The target is a Halorubraceae response regulator with CheY-like receiver, AAA-type ATPase and DNA-binding domains, and the sequence used here may cover just one domain: MSAPKVLLVEDSEFMSMRVVDTLEDDHEMNLTAVKTAEAARTRIETGDFDVIVVNYELPDETGIEFADSLNDSGTEPEVPVILLTGRELEPIAKEASENGITEFVYKGDHAAAEMDVLANRINVVVDAYVNTSA

The starting design is a helical minibinder of 88 residues: SAVVEKAIREVEEYLDQVLANVQKYTLQDADKLFARLARLLAKFMKMQGISKKAQKKYMRKFFKKLKKYREEFIKLKKEWLEEEARHN

This is the structural model for those sequences.
């Protein structure tokens, strides 16, 4: 199995670079980063991704609204969606899972451990979701 | 440049969290992180197209701050380890 192909949806350019650098260098992943939900939809139409990682707060809509919109087209997403969220957003976790979010990763904890957790969840989700479609 | 200054503030906020949580890092972990942040900030400034003169000025100031963060990390880590030993 080659490196997971990850679509990252994150509006902070520096934070996006940090996630890409760490996951590609330390965890052997292949990341494409976009800043908006609209750009993400365009990239999904033109590329193959194993997982989508989306920040809850985006400049055009929330990450939950984005995930829900992938279902609204009448074509369910074949790609799992991981929501990056703060712990204070836990009350919306149940609503998010009903709207196409496969997994949550809580941010706001500390650097190296946070990226290791995200990388682990990506690998688990990709293994569980994609490998059954061979 | 406002974009570069925002990135620097994001890095400094993160470094403040590292200092608030020294128990979670070895010095080696912290040094690896400091080096990564410095490299990424330099790369980011190049991507933003600011002048090489401005890049040099920003990086000189950042390395000076990073040296202070590293010194404070060592101090706080030592204090935490001494306090831990007294309660064992």
């Amino acid at each position: 199995m080659s490196a997971p192909k990850v679509l990252l949806v994150e509006d902070s350019e520096f934070m996006s670079m940090r996630v890409v650098d760490t996951l590609e260098d330390d965890h052997e992943m292949n990341l494409t980063a976009v800043k908006t939900a609209e750009a993400a939809r365009t990239r999904i139409e033109t590329g193959d991704f194993d997982v989508i990682v989306v920040n809850y707060e985006l400049p055009d809509e929330t990450g939950i609204e984005f995930a829900d919109s992938l279902n609204d087209s009448g074509t369910e997403p074949e790609v799992p969606v991981i929501l990056l969220t703060g712990r204070e957003l836990e009350p919306i976790a149940k609503e998010a899972s009903e709207n196409g979010i496969t997994e949550f990763v809580y941010k706001g904890d500390h650097a190296a451990a946070e990226m290791d957790v995200l990388a682990n969840r990506i690998n688990v989700v990709v293994d569980a979701y994609v490998n059954t479609s061979a | 440049s406002a974009v570069v200054e925002k990135a620097i503030r994001e890095v400094e906020e993160y470094l403040d969290q590292v200092l608030a949580n020294v128990q979670k890092y070895t010095l080696q972990d912290a040094d690896k992180l400091f080096a990564r942040l410095a490299r990424l900030l330099a790369k980011f400034m190049k991507m933003q197209g600011i002048s090489k003169k401005a890049q040099k000025k920003y990086m000189r100031k950042f390395f000076k701050k990073l040296k202070k963060y590293r010194e404070e990390f060592i101090k706080l880590k030592k204090e935490w380890l001494e306090e831990e030993a007294r309660h064992n």

The site is mostly helical. The target's Phe14 and Met17 form a hydrophobic patch, with Ser12 and Glu13 at one end and the charged Arg18, Asp21 and Asp26 toward the other, while a loop around its Ala111 lies alongside. The binder meets this surface with its first two helices and the loop between them. All structures and outcomes described here are predictions, with no measured affinities behind them. Each step mutates the template, meaning the best design so far.

The first step changes binder lysine 6 to glutamine and lysine 43 to glutamate, and the modelled interaction gets weaker. In the template, Lys6 only grazes the target's Ser12, while Lys43 lies against its Met17. The variant has no reliable placement on the target. A new carboxylate may be unwelcome near target Asp21, but the effects of the two mutations cannot be separated.

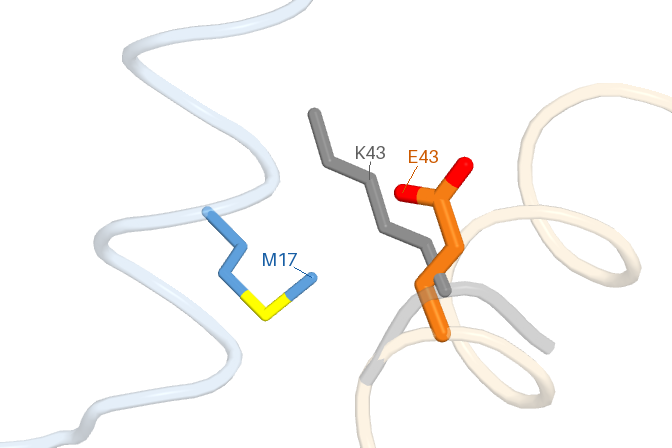
Lysine 43 to glutamate beside target Met17, with the old side chain gray, the new one orange and target residues blue, as in all the close-ups. Only one of the repeated predictions is pictured each time, with dashes for its possible hydrogen bonds; some don't hold up in repeat predictions, and the text doesn't count them.

Changing glutamate 10 to arginine and leucine 41 to aspartate weakens the predicted interaction. The binder's Glu10 normally makes a hydrogen bond to target Ser12, and its Leu41 sits at the fringe of target Phe14. No dependable bound structure emerges. Either the reversed charge beside the serine or a carboxylate near the aromatic ring could be responsible.

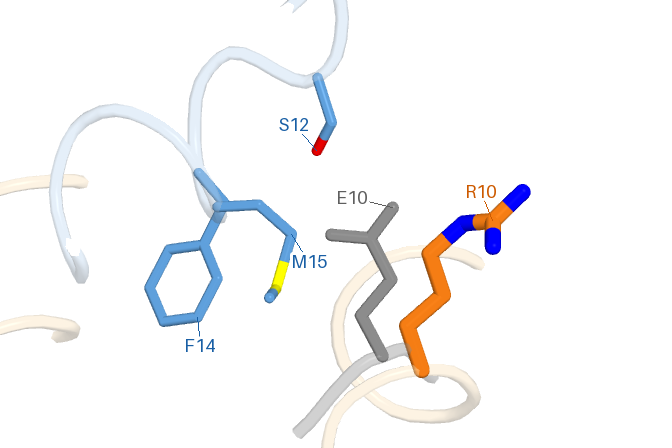
Glutamate 10 to arginine, overlaid on the template's pose, with target Ser12, Phe14 and Met15.

With alanine 7 to phenylalanine, in the first helix, the modelled interaction gets stronger. The alanine reaches only the target's Phe14, whereas the ring spreads across its Glu13, Phe14 and Met17. The neighbours adjust: binder Glu10 and Tyr14 come against target Phe14 as Leu40 and Phe44 withdraw from it. Fuller coverage of the hydrophobic patch probably explains the gain, and this variant becomes the template.

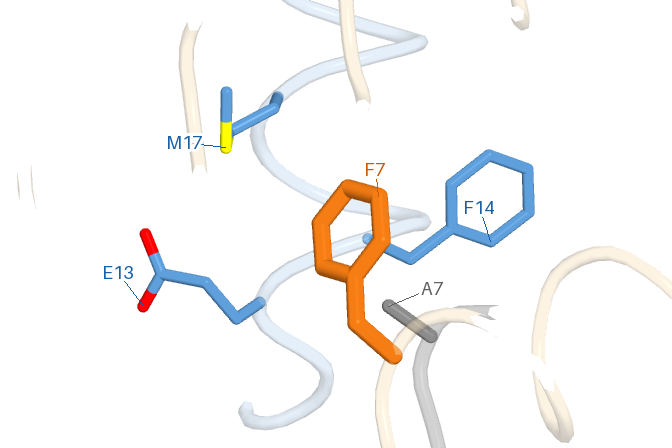
Alanine 7 to phenylalanine, with target Glu13, Phe14 and Met17.

The next step pairs glutamate 10 to phenylalanine with arginine 36 to alanine, and predicted binding is far weaker. From the second helix, Arg36 forms salt bridges with the target's Asp21 and Asp26 and a hydrogen bond with its Thr22. Alanine can do none of this, nor can phenylalanine keep the hydrogen bond to target Ser12. Stripping polar anchors from both ends of the site may be why the variant finds no convincing position.

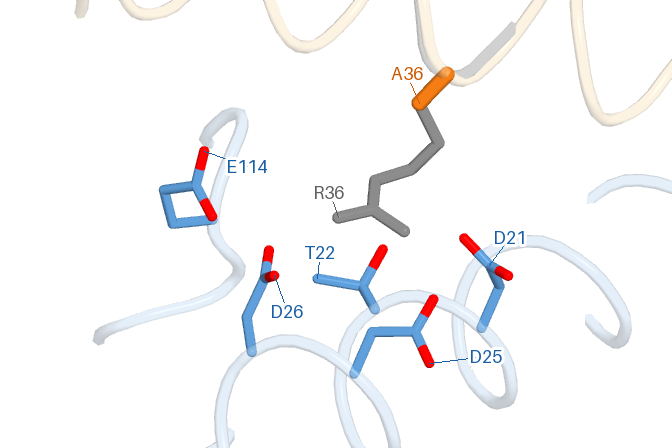
Arginine 36 to alanine, overlaid on the template's pose, with target Asp21, Thr22, Asp25, Asp26 and Glu114.

Mutating phenylalanine 44 to lysine makes the modelled interaction much weaker. The template's ring rests on target Glu13 and Met17, and with lysine there the binding geometry becomes uncertain. Although lysine could in principle pair with the glutamate, the result suggests that this position needs a broad nonpolar surface more than a complementary charge.

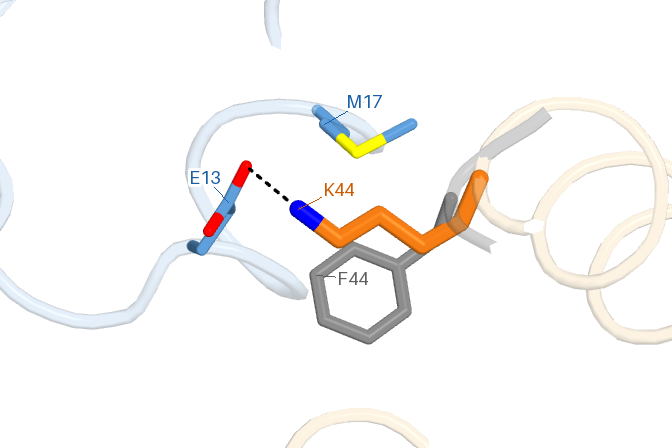
Phenylalanine 44 to lysine, with target Glu13 and Met17.

Glutamine 17 to valine, together with lysine 24 to asparagine, leaves the predicted interaction about the same. Binder position 17 makes no lasting contact with the target in either form. In the binder's loop, position 24 trades a salt bridge to target Asp109 for contact with target His110, so that bridge appears replaceable. Neither mutation is kept.

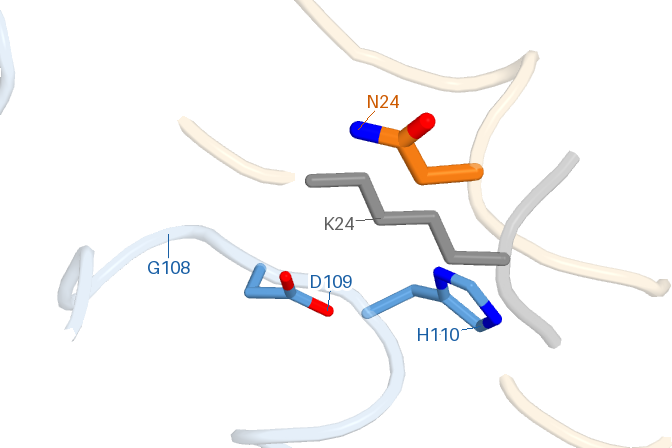
Lysine 24 to asparagine, with target Gly108, Asp109 and His110.

When glutamate 10 to leucine accompanies lysine 24 to arginine, the modelled interaction gets far weaker. Leucine might preserve Glu10's contact with target Phe14, but its side chain cannot hydrogen-bond to target Ser12. Arginine retains the charge that pairs with target Asp109, so suspicion falls mainly on position 10, although there is no trustworthy structure to check this against.

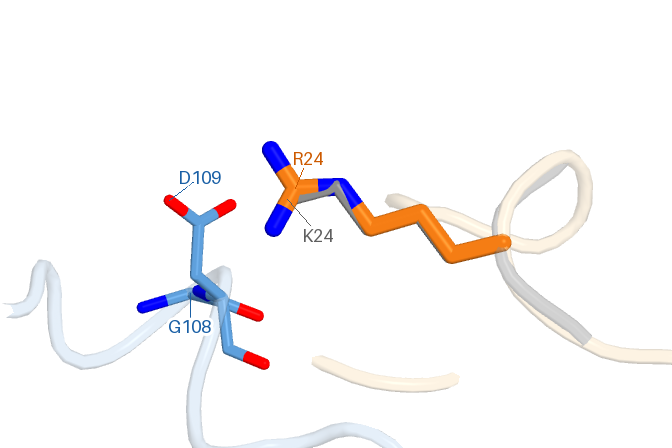
Lysine 24 to arginine, overlaid on the template's pose, with target Gly108 and Asp109.

On its own, arginine 36 to phenylalanine weakens computed binding. The ring leans on target Arg18 but gives up the links to target Asp21, Thr22 and Asp26. Binder Lys43 picks up a salt bridge to that Asp21, and Leu40 returns to target Phe14, apparently without making up the loss. This acidic corner seems to call for a positive side chain.

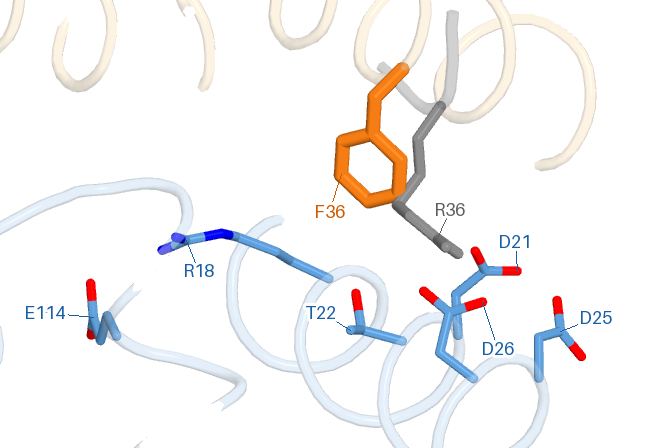
Arginine 36 to phenylalanine, with target Arg18, Asp21, Thr22, Asp25, Asp26 and Glu114.

Combining phenylalanine 7 to leucine with leucine 40 to glutamate gives a much weaker modelled interaction. Position 7 loses the ring that covers the hydrophobic patch. Position 40, which lies against the target's Met17, Arg18 and Asp21, acquires a charge that is probably costly to bury beside an aspartate. The variant cannot be placed with any assurance, and both mutations may contribute.

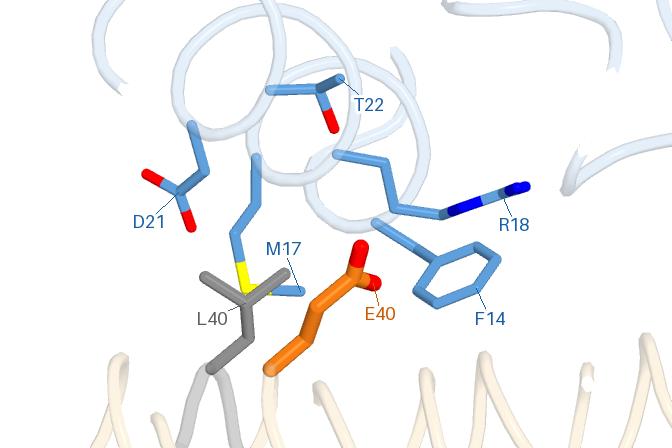
Leucine 40 to glutamate, with target Phe14, Met17, Arg18, Asp21 and Thr22.

The following step takes tyrosine 14 to phenylalanine and leucine 33 to glutamate, and the predicted interaction strengthens. The binder's ring at position 14 loses its hydrogen bonds to target Arg18 and the backbone of target Ala111, but stays against the target's Phe14 and Arg18. Where Leu33 scarcely reaches that arginine, Glu33 forms a salt bridge with it. Binder Asn21 also gains a hydrogen bond to target Asp109, and Lys24 a salt bridge to target Glu114. Giving the arginine a charged partner is a plausible cause, though neither mutation is tested alone. Both enter the template.

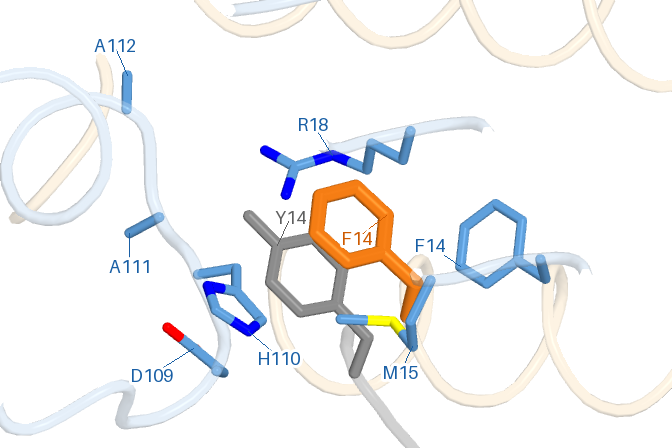
Tyrosine 14 to phenylalanine, with target Phe14, Met15, Arg18, Asp109, His110, Ala111 and Ala112.

After valine 11 to glycine, the modelled interaction is weaker. Valine presses against the target's Phe14, which glycine hardly reaches, and glycine also tends to destabilize a helix. Binder Glu10 and Tyr25 find new hydrogen bonds to the target backbone, while Lys24 loses target Glu114. The missing nonpolar contact is the simplest explanation.

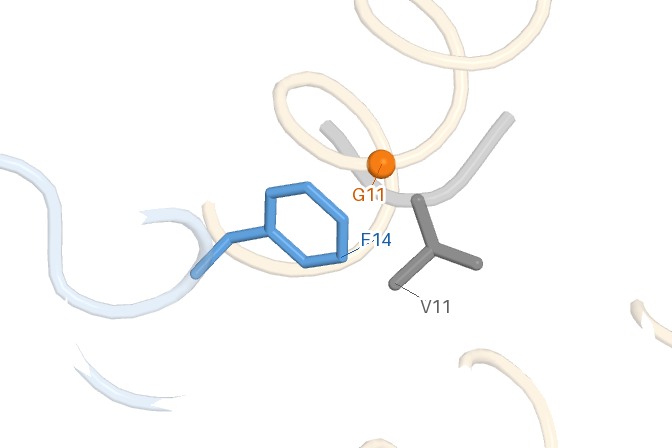
Valine 11 to glycine, with target Phe14.

Phenylalanine 14 to isoleucine, paired with leucine 40 to methionine, lowers the predicted strength of binding. Both new side chains still meet the target: Ile14 adds its Ala111, and Met40 exchanges its Asp21 for its Phe14. Despite some gains elsewhere, binder Phe7 leaves target Glu13, and the hydrogen bonds to target Ser12 and Asp109 disappear. The altered shapes may seat the first helix less well.

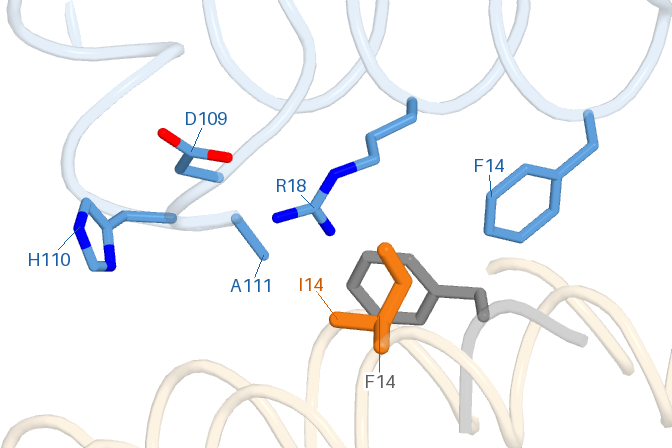
Phenylalanine 14 to isoleucine, with target Phe14, Arg18, Asp109, His110 and Ala111.

With leucine 37 to alanine, in the second helix, the modelled interaction holds roughly steady. Alanine still touches target Phe14. Binder Glu10 gives up its packing on that residue to lie against target Ser12 and hydrogen-bond to the backbone of target Glu13 and Phe14. Meanwhile, binder Asn21 and Lys24 lose their respective links to target Asp109 and Glu114. Gains and losses seem to cancel, and the template stays as it is.

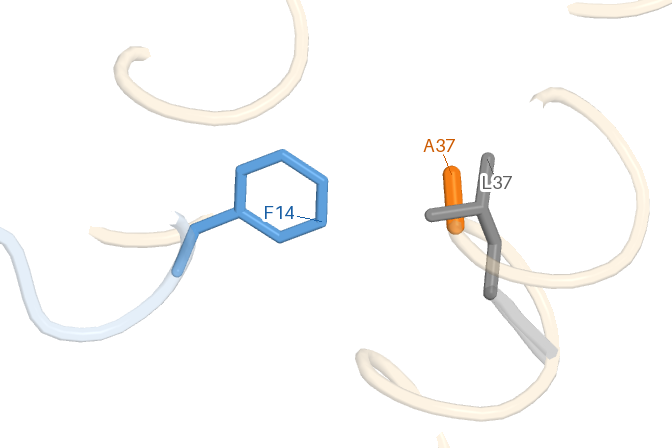
Leucine 37 to alanine, with target Phe14.

Joining leucine 37 to alanine with arginine 60 to lysine makes little difference to predicted binding. The same rearrangement occurs, although Ala37 here only brushes target Phe14. Position 60, in the binder's third helix, has no persistent contact with the target as either residue. The pair is not carried forward.

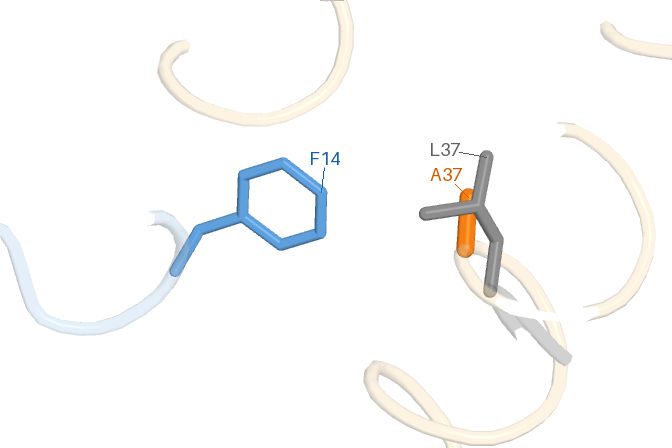
Leucine 37 to alanine in the paired variant, with target Phe14.

Changing lysine 24 to glycine leaves the modelled interaction essentially level. The lysine's salt bridges to target Asp109 and Glu114 vanish, as does its contact with target Ala111, and glycine merely skims the target's Ala112 and Ala113. However, binder Tyr25 and Asp29 settle against that Ala112, so a closer fit may offset the lost charge pairs. The template keeps its lysine.

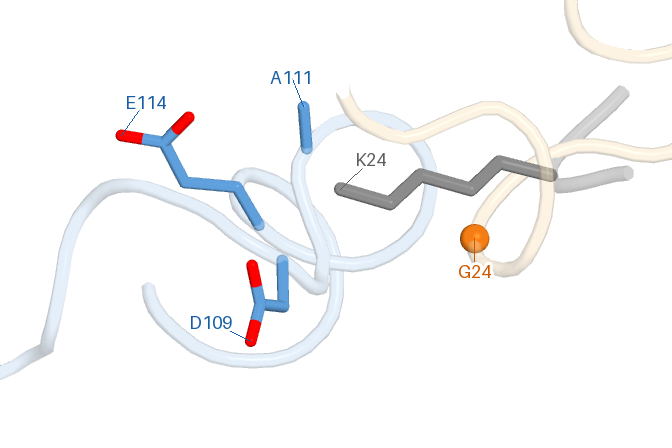
Lysine 24 to glycine, with target Asp109, Ala111 and Glu114.

Tyrosine 25 to asparagine and leucine 40 to phenylalanine together make the computed interaction far weaker. The tyrosine's contact with target Ala111 gives way to a hydrogen bond with the backbone of target Ala112. Phe40 keeps the leucine's partners and adds target Phe14, while binder Asn21 and Lys24 lose links to the target loop. These contacts do not readily explain so large a drop; crowding at position 40 and the missing ring at 25 are both possibilities.

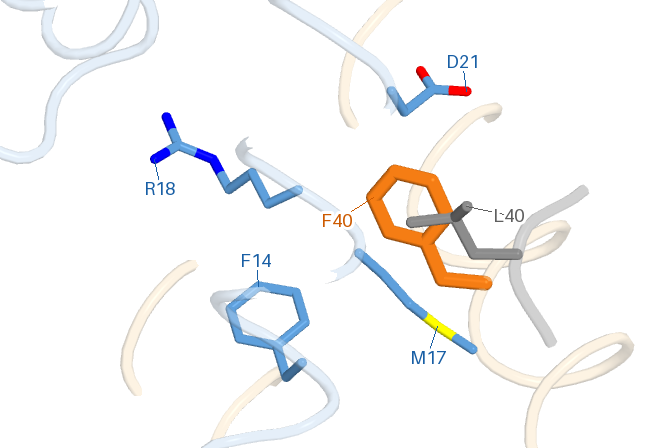
Leucine 40 to phenylalanine, with target Phe14, Met17, Arg18 and Asp21.

When phenylalanine 14 to arginine is combined with tyrosine 25 to tryptophan, the modelled interaction gets weaker. Arg14 keeps the ring's contacts and takes over the salt bridge to target Glu114 from binder Lys24, but it brings a positive charge close to target Arg18. Trp25 covers the target's Ala112 as well as its Ala111. Repulsion between the arginines is a likely cost, though the tryptophan cannot be cleared.

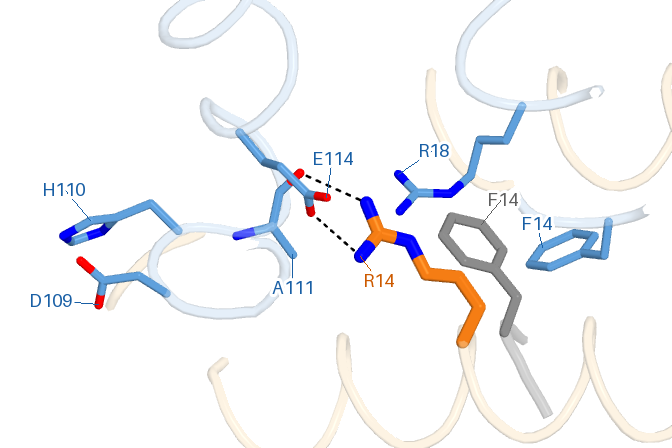
Phenylalanine 14 to arginine, with target Phe14, Arg18, Asp109, His110, Ala111 and Glu114.

Pairing lysine 24 to glycine with leucine 37 to alanine makes the modelled interaction stronger. In place of the lysine's salt bridges, Gly24 forms a backbone-to-backbone hydrogen bond with target Ala112. Ala37 stays against target Phe14, and binder Glu10 again engages the backbone of target Glu13 and Phe14. Binder Asn21 loses target Asp109, and binder Lys32 loses target Asp26. Each mutation alone is about neutral in this same template, so the gain belongs to the pair, perhaps because two smaller side chains let the backbones approach more closely. Both are kept.

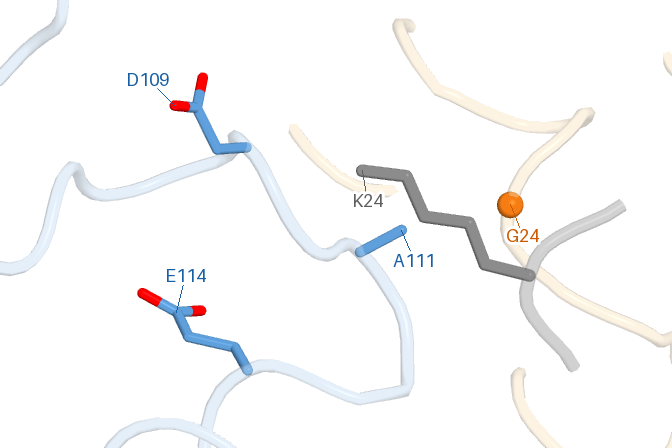
Lysine 24 to glycine in the paired variant, with target Asp109, Ala111 and Glu114.

This variant is the best of the series, with a predicted interaction far stronger than that of the starting design. It differs from the start by carrying Phe7, Phe14, Gly24, Glu33 and Ala37: SAVVEKFIREVEEFLDQVLANVQGYTLQDADKEFARAARLLAKFMKMQGISKKAQKKYMRKFFKKLKKYREEFIKLKKEWLEEEARHN

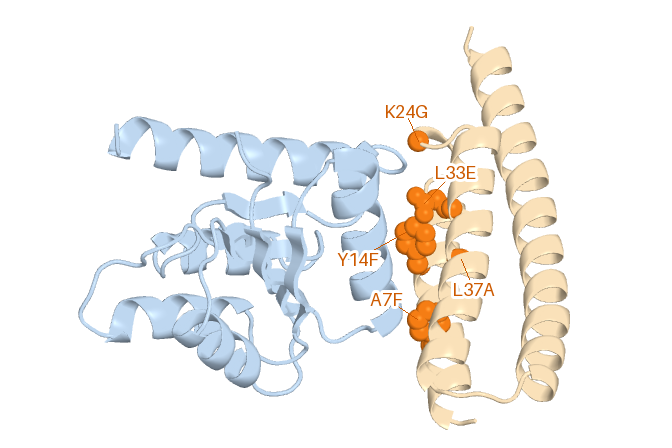
The whole final complex, with the target pale blue, the binder pale orange and the side chains that differ from the start as orange spheres.

The predictions favor a binder that surrounds the target's Phe14 and Met17 with well-fitted nonpolar side chains: aromatic rings at binder positions 7, 14 and 44, valine at 11 and leucine at 40. Around this core, they favor polar groups matched to their neighbours, with Glu10 at the target's Ser12 and adjoining backbone, Glu33 opposite its Arg18, and Arg36 facing its Asp21 and Asp26. At the target loop, the best model relies on binder Tyr25 and the backbone of Gly24, whose benefit appears only alongside alanine at 37.

The clearest things to avoid, each predicted to weaken binding on its own, are glycine at binder position 11, phenylalanine at 36 and lysine at 44. On the less direct evidence of paired mutations, the predictions also disfavor replacing Glu10, changing the shape or charge of Leu40, and putting a positive charge at position 14, beside the target's Arg18.